Researcher: A methionine at the very start of the chain marks one end of this site on our target, the bacterial damage-inducible protein YebG.

The target sequence is: MSIKLEYIVCNKKGDELKRFDIKADAEAYDSIICAAEDISILLKPLQKQQALTEDQIYAISEHLAFQSDDVKLALKQIRKPKVPVNVQTNNSDNEKVVEDSKETSLEKKPNKKSSK

The starting 68-residue minibinder is: QNIVEYEDEDFYARYDKEKNELEVYYNLDGDRYLVGPVTLDKKDGSRRYPAVIQIGGIRIYFYIELDQ

Structure prediction before any mutation:
């Protein structure tokens, strides 16, 4: 005969999510749930752009938290740029000038011999 | 002999077989706080004591498991 503990992981509303017999397993699961909540904060800006509900944001965040090893591997591919991206690349709009094609069409004909 | 005990860093619990009562103490900063004795249902080994504390998102229940 022994005294045993049951560990129940709950959401912020107090709803039961999952039960464990081992404290460490419950703590690991709870850490994933906490990570999902933090990830959902990072995803909230997408609600305005993508018309996502709070439930959809959380479902995505929870999925990512449960896939944390694969997420970490994906993130390891990132290299830090020498110059902050939003400072340099946002102002390189000069390189996306498309209007030269309307002017260039006149210039290209003289240079382009119909060599076939 | 009639007392079954459990202890970890968070809790101390004792079960009195004759009274069928479970007492749970919560350890906080070196002090123990009695949650209270509960008379358990004797029909099965799956008896529950209300959650003593919620640590983060975890609610904890105590129960008596009979020997196999």
């Amino acid at each position: 005969m022994s005294i045993k503990l049951e560990y129940i992981v709950c959401n912020k509303k107090g709803d039961e999510l999952k039960r464990f017999d081992i404290k460490a397993d419950a703590e690991a699961y709870d850490s994933i749930i906490c990570a999902a909540e933090d990830i959902s904060i990072l995803l909230k800006p997408l609600q305005k752009q993508q018309a996502l509900t709070e439930d959809q944001i959380y479902a995505i965040s929870e999925h990512l938290a449960f896939q944390s090893d694969d997420v970490k591997l994906a993130l390891k591919q990132i290299r830090k740029p020498k110059v902050p991206v939003n400072v340099q690349t946002n102002n390189s709009d000069n390189e996306k000038v498309v209007e030269d094609s309307k002017e260039t069409s006149l210039e290209k004909k003289p240079n382009k011999k119909s060599s076939k | 002999q009639n007392i079954v005990e459990y202890e970890d860093e968070d809790f101390y619990a004792r079960y009195d077989k004759e009274k069928n009562e479970l007492e749970v103490y919560y350890n906080l900063d070196g002090d123990r706080y009695l949650v209270g004795p509960v008379t358990l249902d004797k029909k099965d080994g799956s008896r529950r004591y209300p959650a003593v504390i919620q640590i983060g998102g975890i609610r904890i229940y105590f129960y008596i498991e009979l020997d196999q």

How do they meet?

Modeller: Every structure and outcome here is a prediction, with no measured affinity behind it. The binder's sixth strand pairs with the target's first through backbone hydrogen bonds, while binder side chains cover target M1, I3, L5 and Y7. Each variant edits the template, the best binder so far.

Researcher: What does K17T/G57P/L66I do?

Modeller: It underperforms in silico. Binder positions 17 and 66 still touch target M1, but position 57 loses its backbone hydrogen bond to target C10. Proline's rigid backbone and missing amide hydrogen make it the likely culprit, though it isn't tested alone.

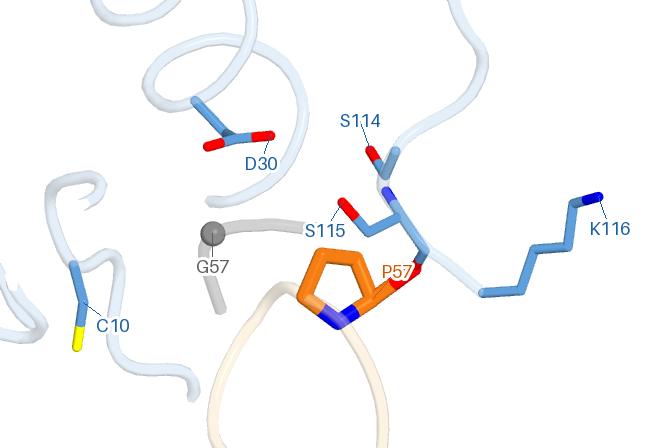
G57P is shown with target C10 and D30, with the old side chain gray, the new orange and target residues blue. Here and below, any dashes link polar atoms that lie close in one sampled model; only those that persist from model to model count as bonds in the text.

Researcher: And A13W/E65Q/L66E?

Modeller: This is predicted to destabilize the complex greatly. In the template, binder A13 and L66 touch target I3 and M1, and binder E65 forms a salt bridge with target K4. The variant has no reliable pose, so crowding, lost nonpolar contact and lost charge pairing are only guesses.

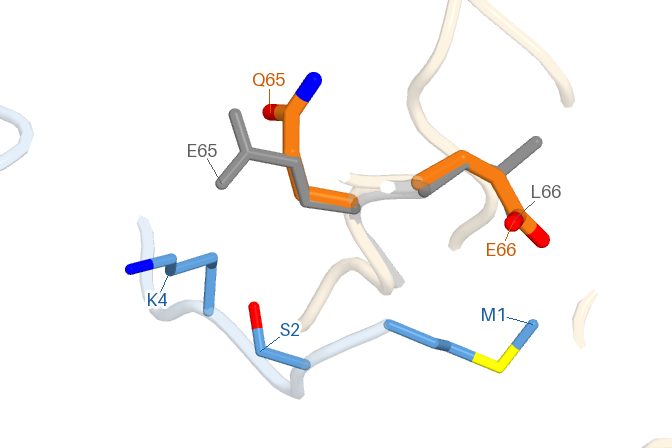
E65Q and L66E are laid onto the template's pose beside target M1, S2 and K4.

Researcher: What about R59H alone?

Modeller: Binding is predicted to weaken. Binder R59 pairs with target I8, rests against target C10 and hydrogen-bonds to the backbone of target G14. Histidine may be too short to replace it, but the variant's placement is uncertain.

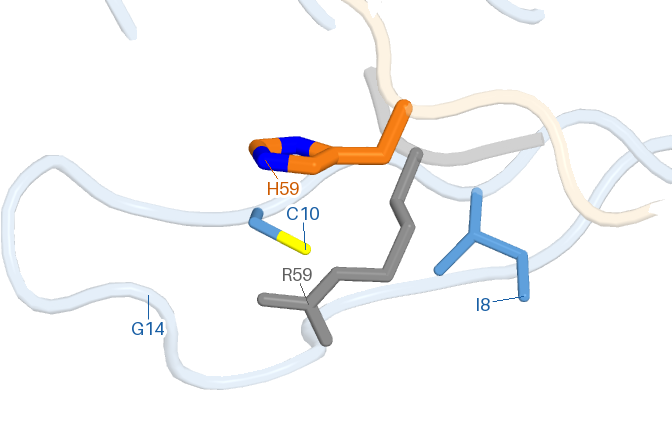
R59H appears with target I8, C10 and G14.

Researcher: How does R48Y/I58F/Y63W fare?

Modeller: It underperforms in silico. Binder position 48 loses its salt bridge to target E6, F58 trades target Y7 for V9, and W63 keeps the old contacts. The backbone bond to target C10 also goes, perhaps because the bulkier F58 shifts the strand.

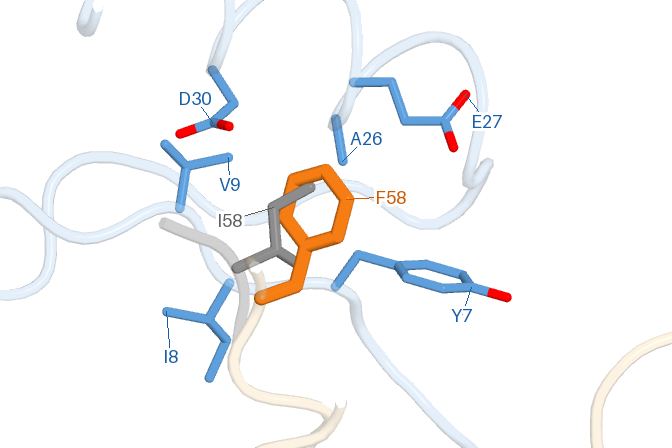
I58F is drawn among target Y7, V9, A26, E27 and D30.

Researcher: What happens with V4A/F62L/Y63A?

Modeller: Predicted binding weakens sharply. The three original side chains together cover target M1 through L5. Shrinking them plausibly strips away that packing, although no dependable pose shows it.

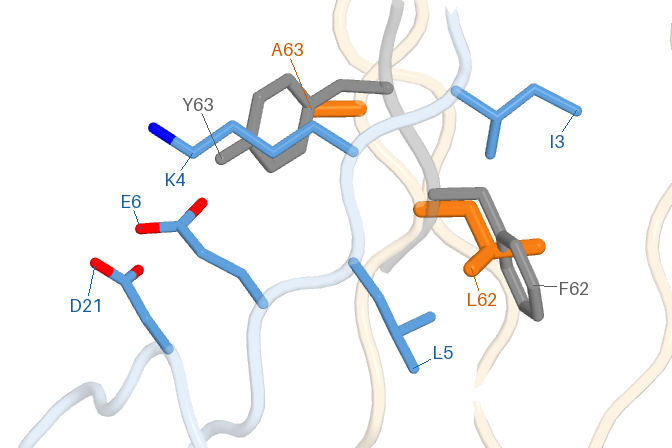
Y63A and F62L appear with target I3, K4, L5 and E6.

Researcher: And V38I/G57R/I64L/Q68N?

Modeller: This variant outperforms in silico and becomes the template. Binder R57 keeps the backbone bond to target C10, adding contact with target K12 and a salt bridge to E37 on a target helix. Binder L64 still meets target M1 and I3, while I38 and N68 make no lasting contact. The arginine is a plausible contributor, but this variant can't separate the edits.

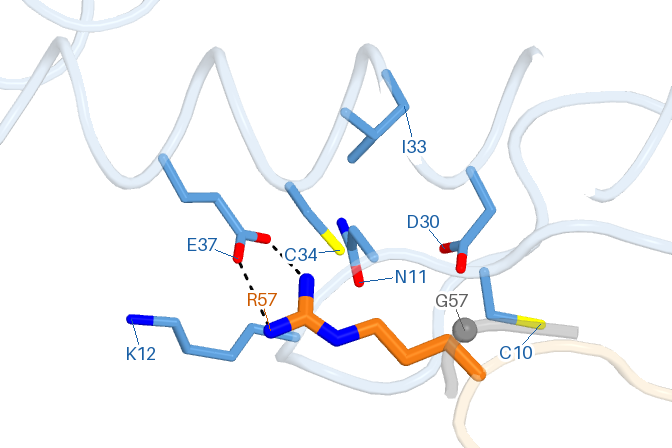
G57R is shown with target C10, K12 and E37.

Researcher: What does Y61L do?

Modeller: Predicted binding is essentially unchanged, so the template stays. Leucine keeps the backbone bond to target E6 and the packing against target I8, suggesting the aromatic ring is dispensable.

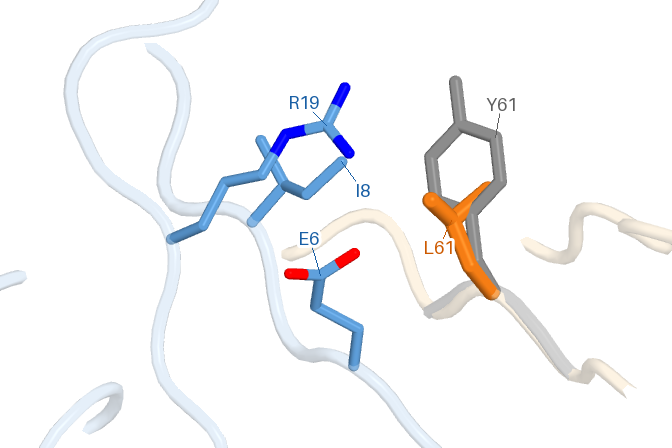
Y61L appears with target E6, I8 and R19.

Researcher: And the combination G36L/Y61L/L66P?

Modeller: It is predicted to stabilize the complex, and all three edits carry forward. Binder L61 now lies against target E6 as well as I8, while binder L36 stays off the interface and P66 only grazes target M1. Elsewhere, binder R47 gains a salt bridge to target E6, and binder Y15 regains contact with target I3. Since Y61L alone is neutral, the other edits or the combination probably matter.

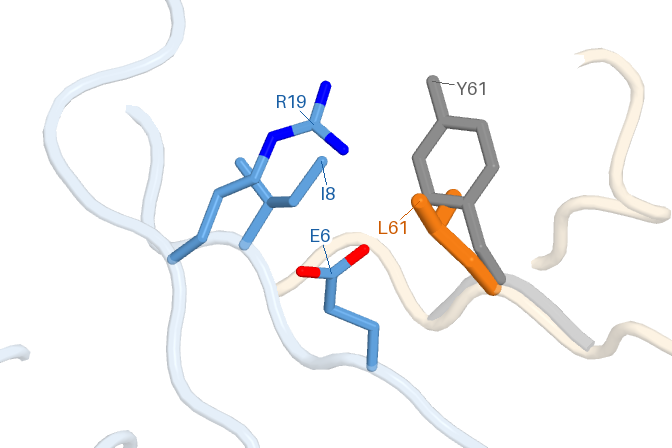
Y61L is drawn in this combination beside target E6, I8 and R19.

Researcher: What about E21L/P37S/L61Y?

Modeller: It underperforms the new template in silico. The restored tyrosine keeps its backbone bond but loses packing against target E6, although binder R48 gains a salt bridge there. Neither other edit makes steady target contact, so the cause is unclear.

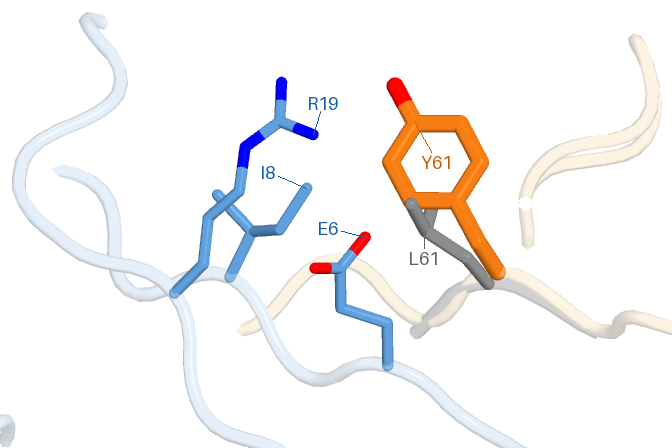
L61Y is shown with target E6, I8 and R19.

Researcher: How does K42A fare?

Modeller: It is predicted to strengthen binding and joins the template. Neither lysine nor alanine steadily touches the target from this loop, but binder Y49 gains hydrogen bonds to target E6 and R19. The effect seems indirect, perhaps through the loop settling differently.

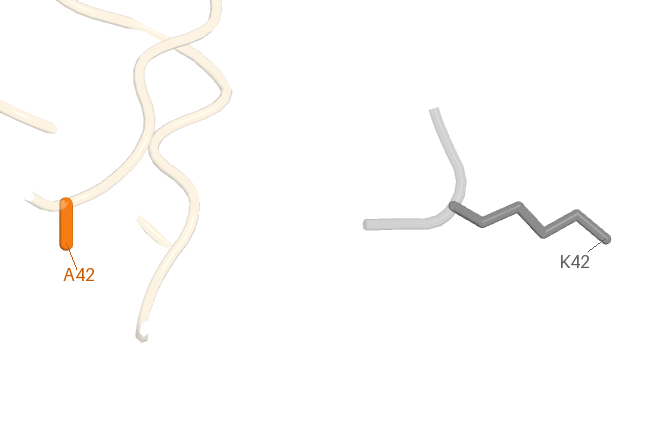
K42A is shown with the old binder laid onto the new pose and no target residue near enough to draw.

Researcher: And R57Y?

Modeller: This edit is predicted to destabilize the complex. Tyrosine keeps the contacts with target C10, N11 and K12 but cannot form the salt bridge to target E37, which suggests the charge matters. Binder Y49 also loses its hydrogen bonds to the target.

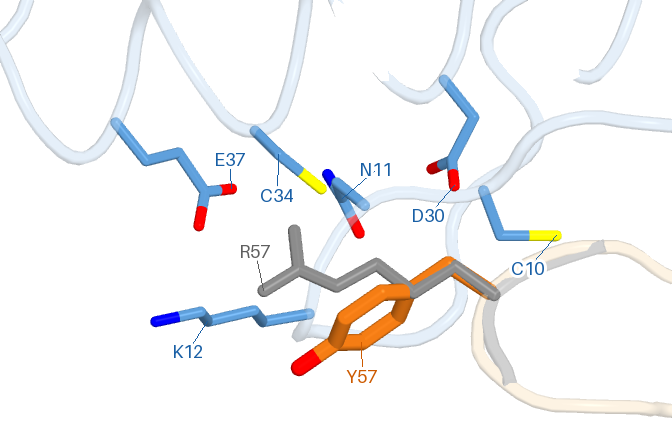
R57Y appears with target C10, N11, K12 and E37.

Researcher: What happens with D8F?

Modeller: It underperforms badly in silico. The aspartate only brushes target L5 and Y7. Phenylalanine settles against that leucine, but binder V4 loses its hold on target M1, S2 and I3. The ring may gain its contact by displacing the binder's first strand.

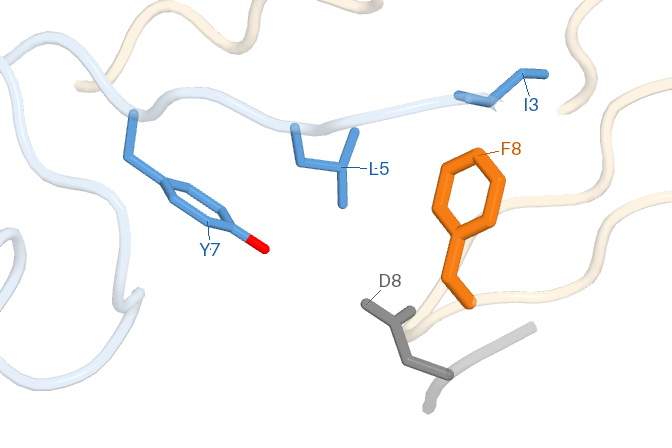
D8F is drawn with target I3, L5 and Y7.

Researcher: What about V4F/R59F/D67M?

Modeller: Much weaker binding is predicted. Binder F4 keeps target M1 but loses target S2 and I3. Binder F59 and M67 give up hydrogen bonds to the target backbone at G14 and M1, respectively, as expected of nonpolar replacements. Any of these losses could contribute.

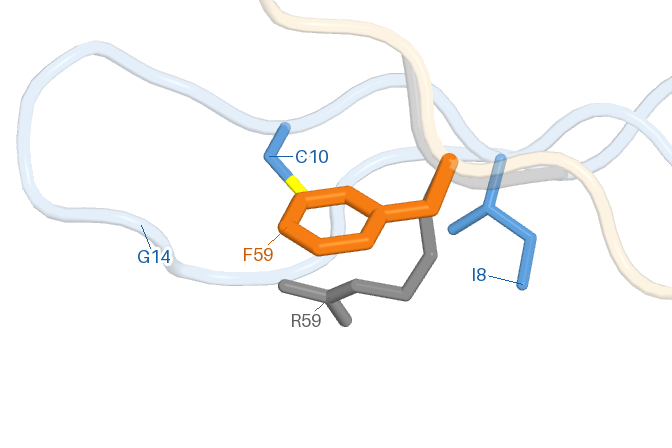
R59F is shown with target I8, C10 and G14.

Researcher: And D8P/R14A/K43F?

Modeller: The complex is predicted to be strongly destabilized. Binder P8 now touches target K23, while binder positions 14 and 43 still have little or no target contact. Binder V4 again loses its packing. Both variants replacing binder D8 share that loss, so the aspartate may help position the first strand.

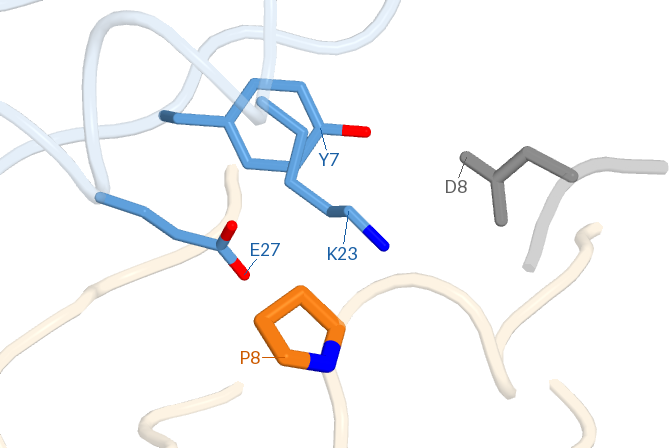
D8P appears with target Y7, K23 and E27, with the old binder laid onto the new pose.

Researcher: What does R57G do?

Modeller: It underperforms in silico. The backbone bond to target C10 survives, but contacts with target N11, K12 and E37 vanish, as do the polar links from binder R47 and Y49. This reversal isolates the arginine and supports its contribution to the earlier gain.

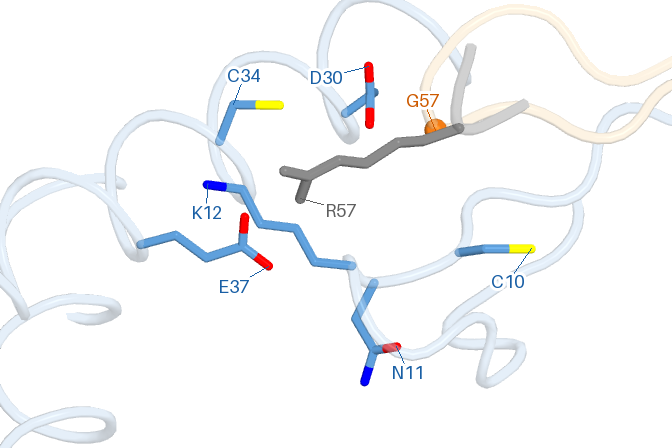
R57G is drawn with target C10, N11, K12 and E37.

Researcher: How does V4I/E9D/F62Y/E65L fare?

Modeller: It is predicted to weaken binding substantially. Binder I4 and L65 keep their predecessors' contacts, but the shorter D9 loses a salt bridge to target K23. Binder Y62 brings a hydroxyl toward nonpolar target I3 and L5, which may be costly, and binder Y49 loses its hydrogen bonds. No single edit can be blamed.

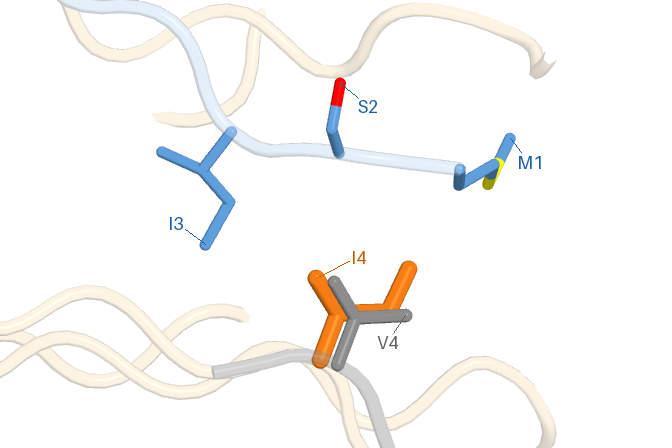
V4I appears with target M1, S2 and I3.

Researcher: Which design is best overall?

Modeller: The template carrying G36L/V38I/K42A/G57R/Y61L/I64L/L66P/Q68N. It far outperforms the start in silico, with a confidently predicted interface.

Its sequence is: QNIVEYEDEDFYARYDKEKNELEVYYNLDGDRYLVLPITLDAKDGSRRYPAVIQIGRIRILFYLEPDN

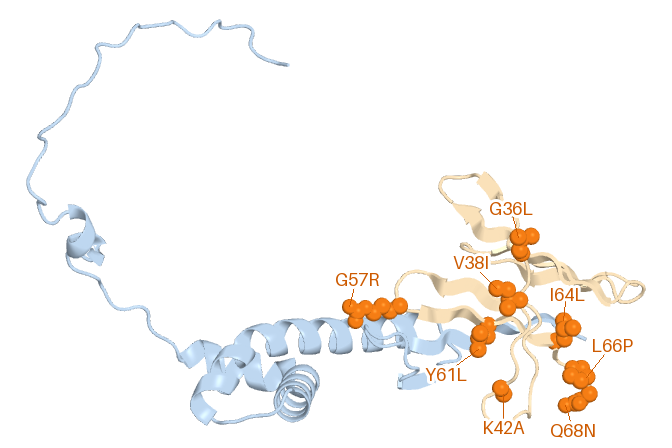
The whole final complex shows the target pale blue, the binder pale orange and side chains that differ from the start as orange spheres.

Researcher: What does this target want from a binder?

Modeller: The predictions favor backbone pairing from binder positions 57, 59, 61, 63 and 65 to target C10, I8, E6, K4 and S2. Around it, they favor nonpolar and aromatic side chains, notably binder V4, Y6, I58, I60, F62, Y63 and L64, over target M1, I3, L5 and Y7. Binder position 61 accepts leucine or tyrosine.

At the edges, they favor polar reach: binder R57 to target E37, R59 to the backbone of target G14, E9 and D10 to target K23, and R47 and Y49 to target E6. They disfavor replacing binder R57, R59 or D8. With less certainty, because the edits come in groups, they also argue against proline at binder position 57 and smaller side chains at 4, 62 and 63.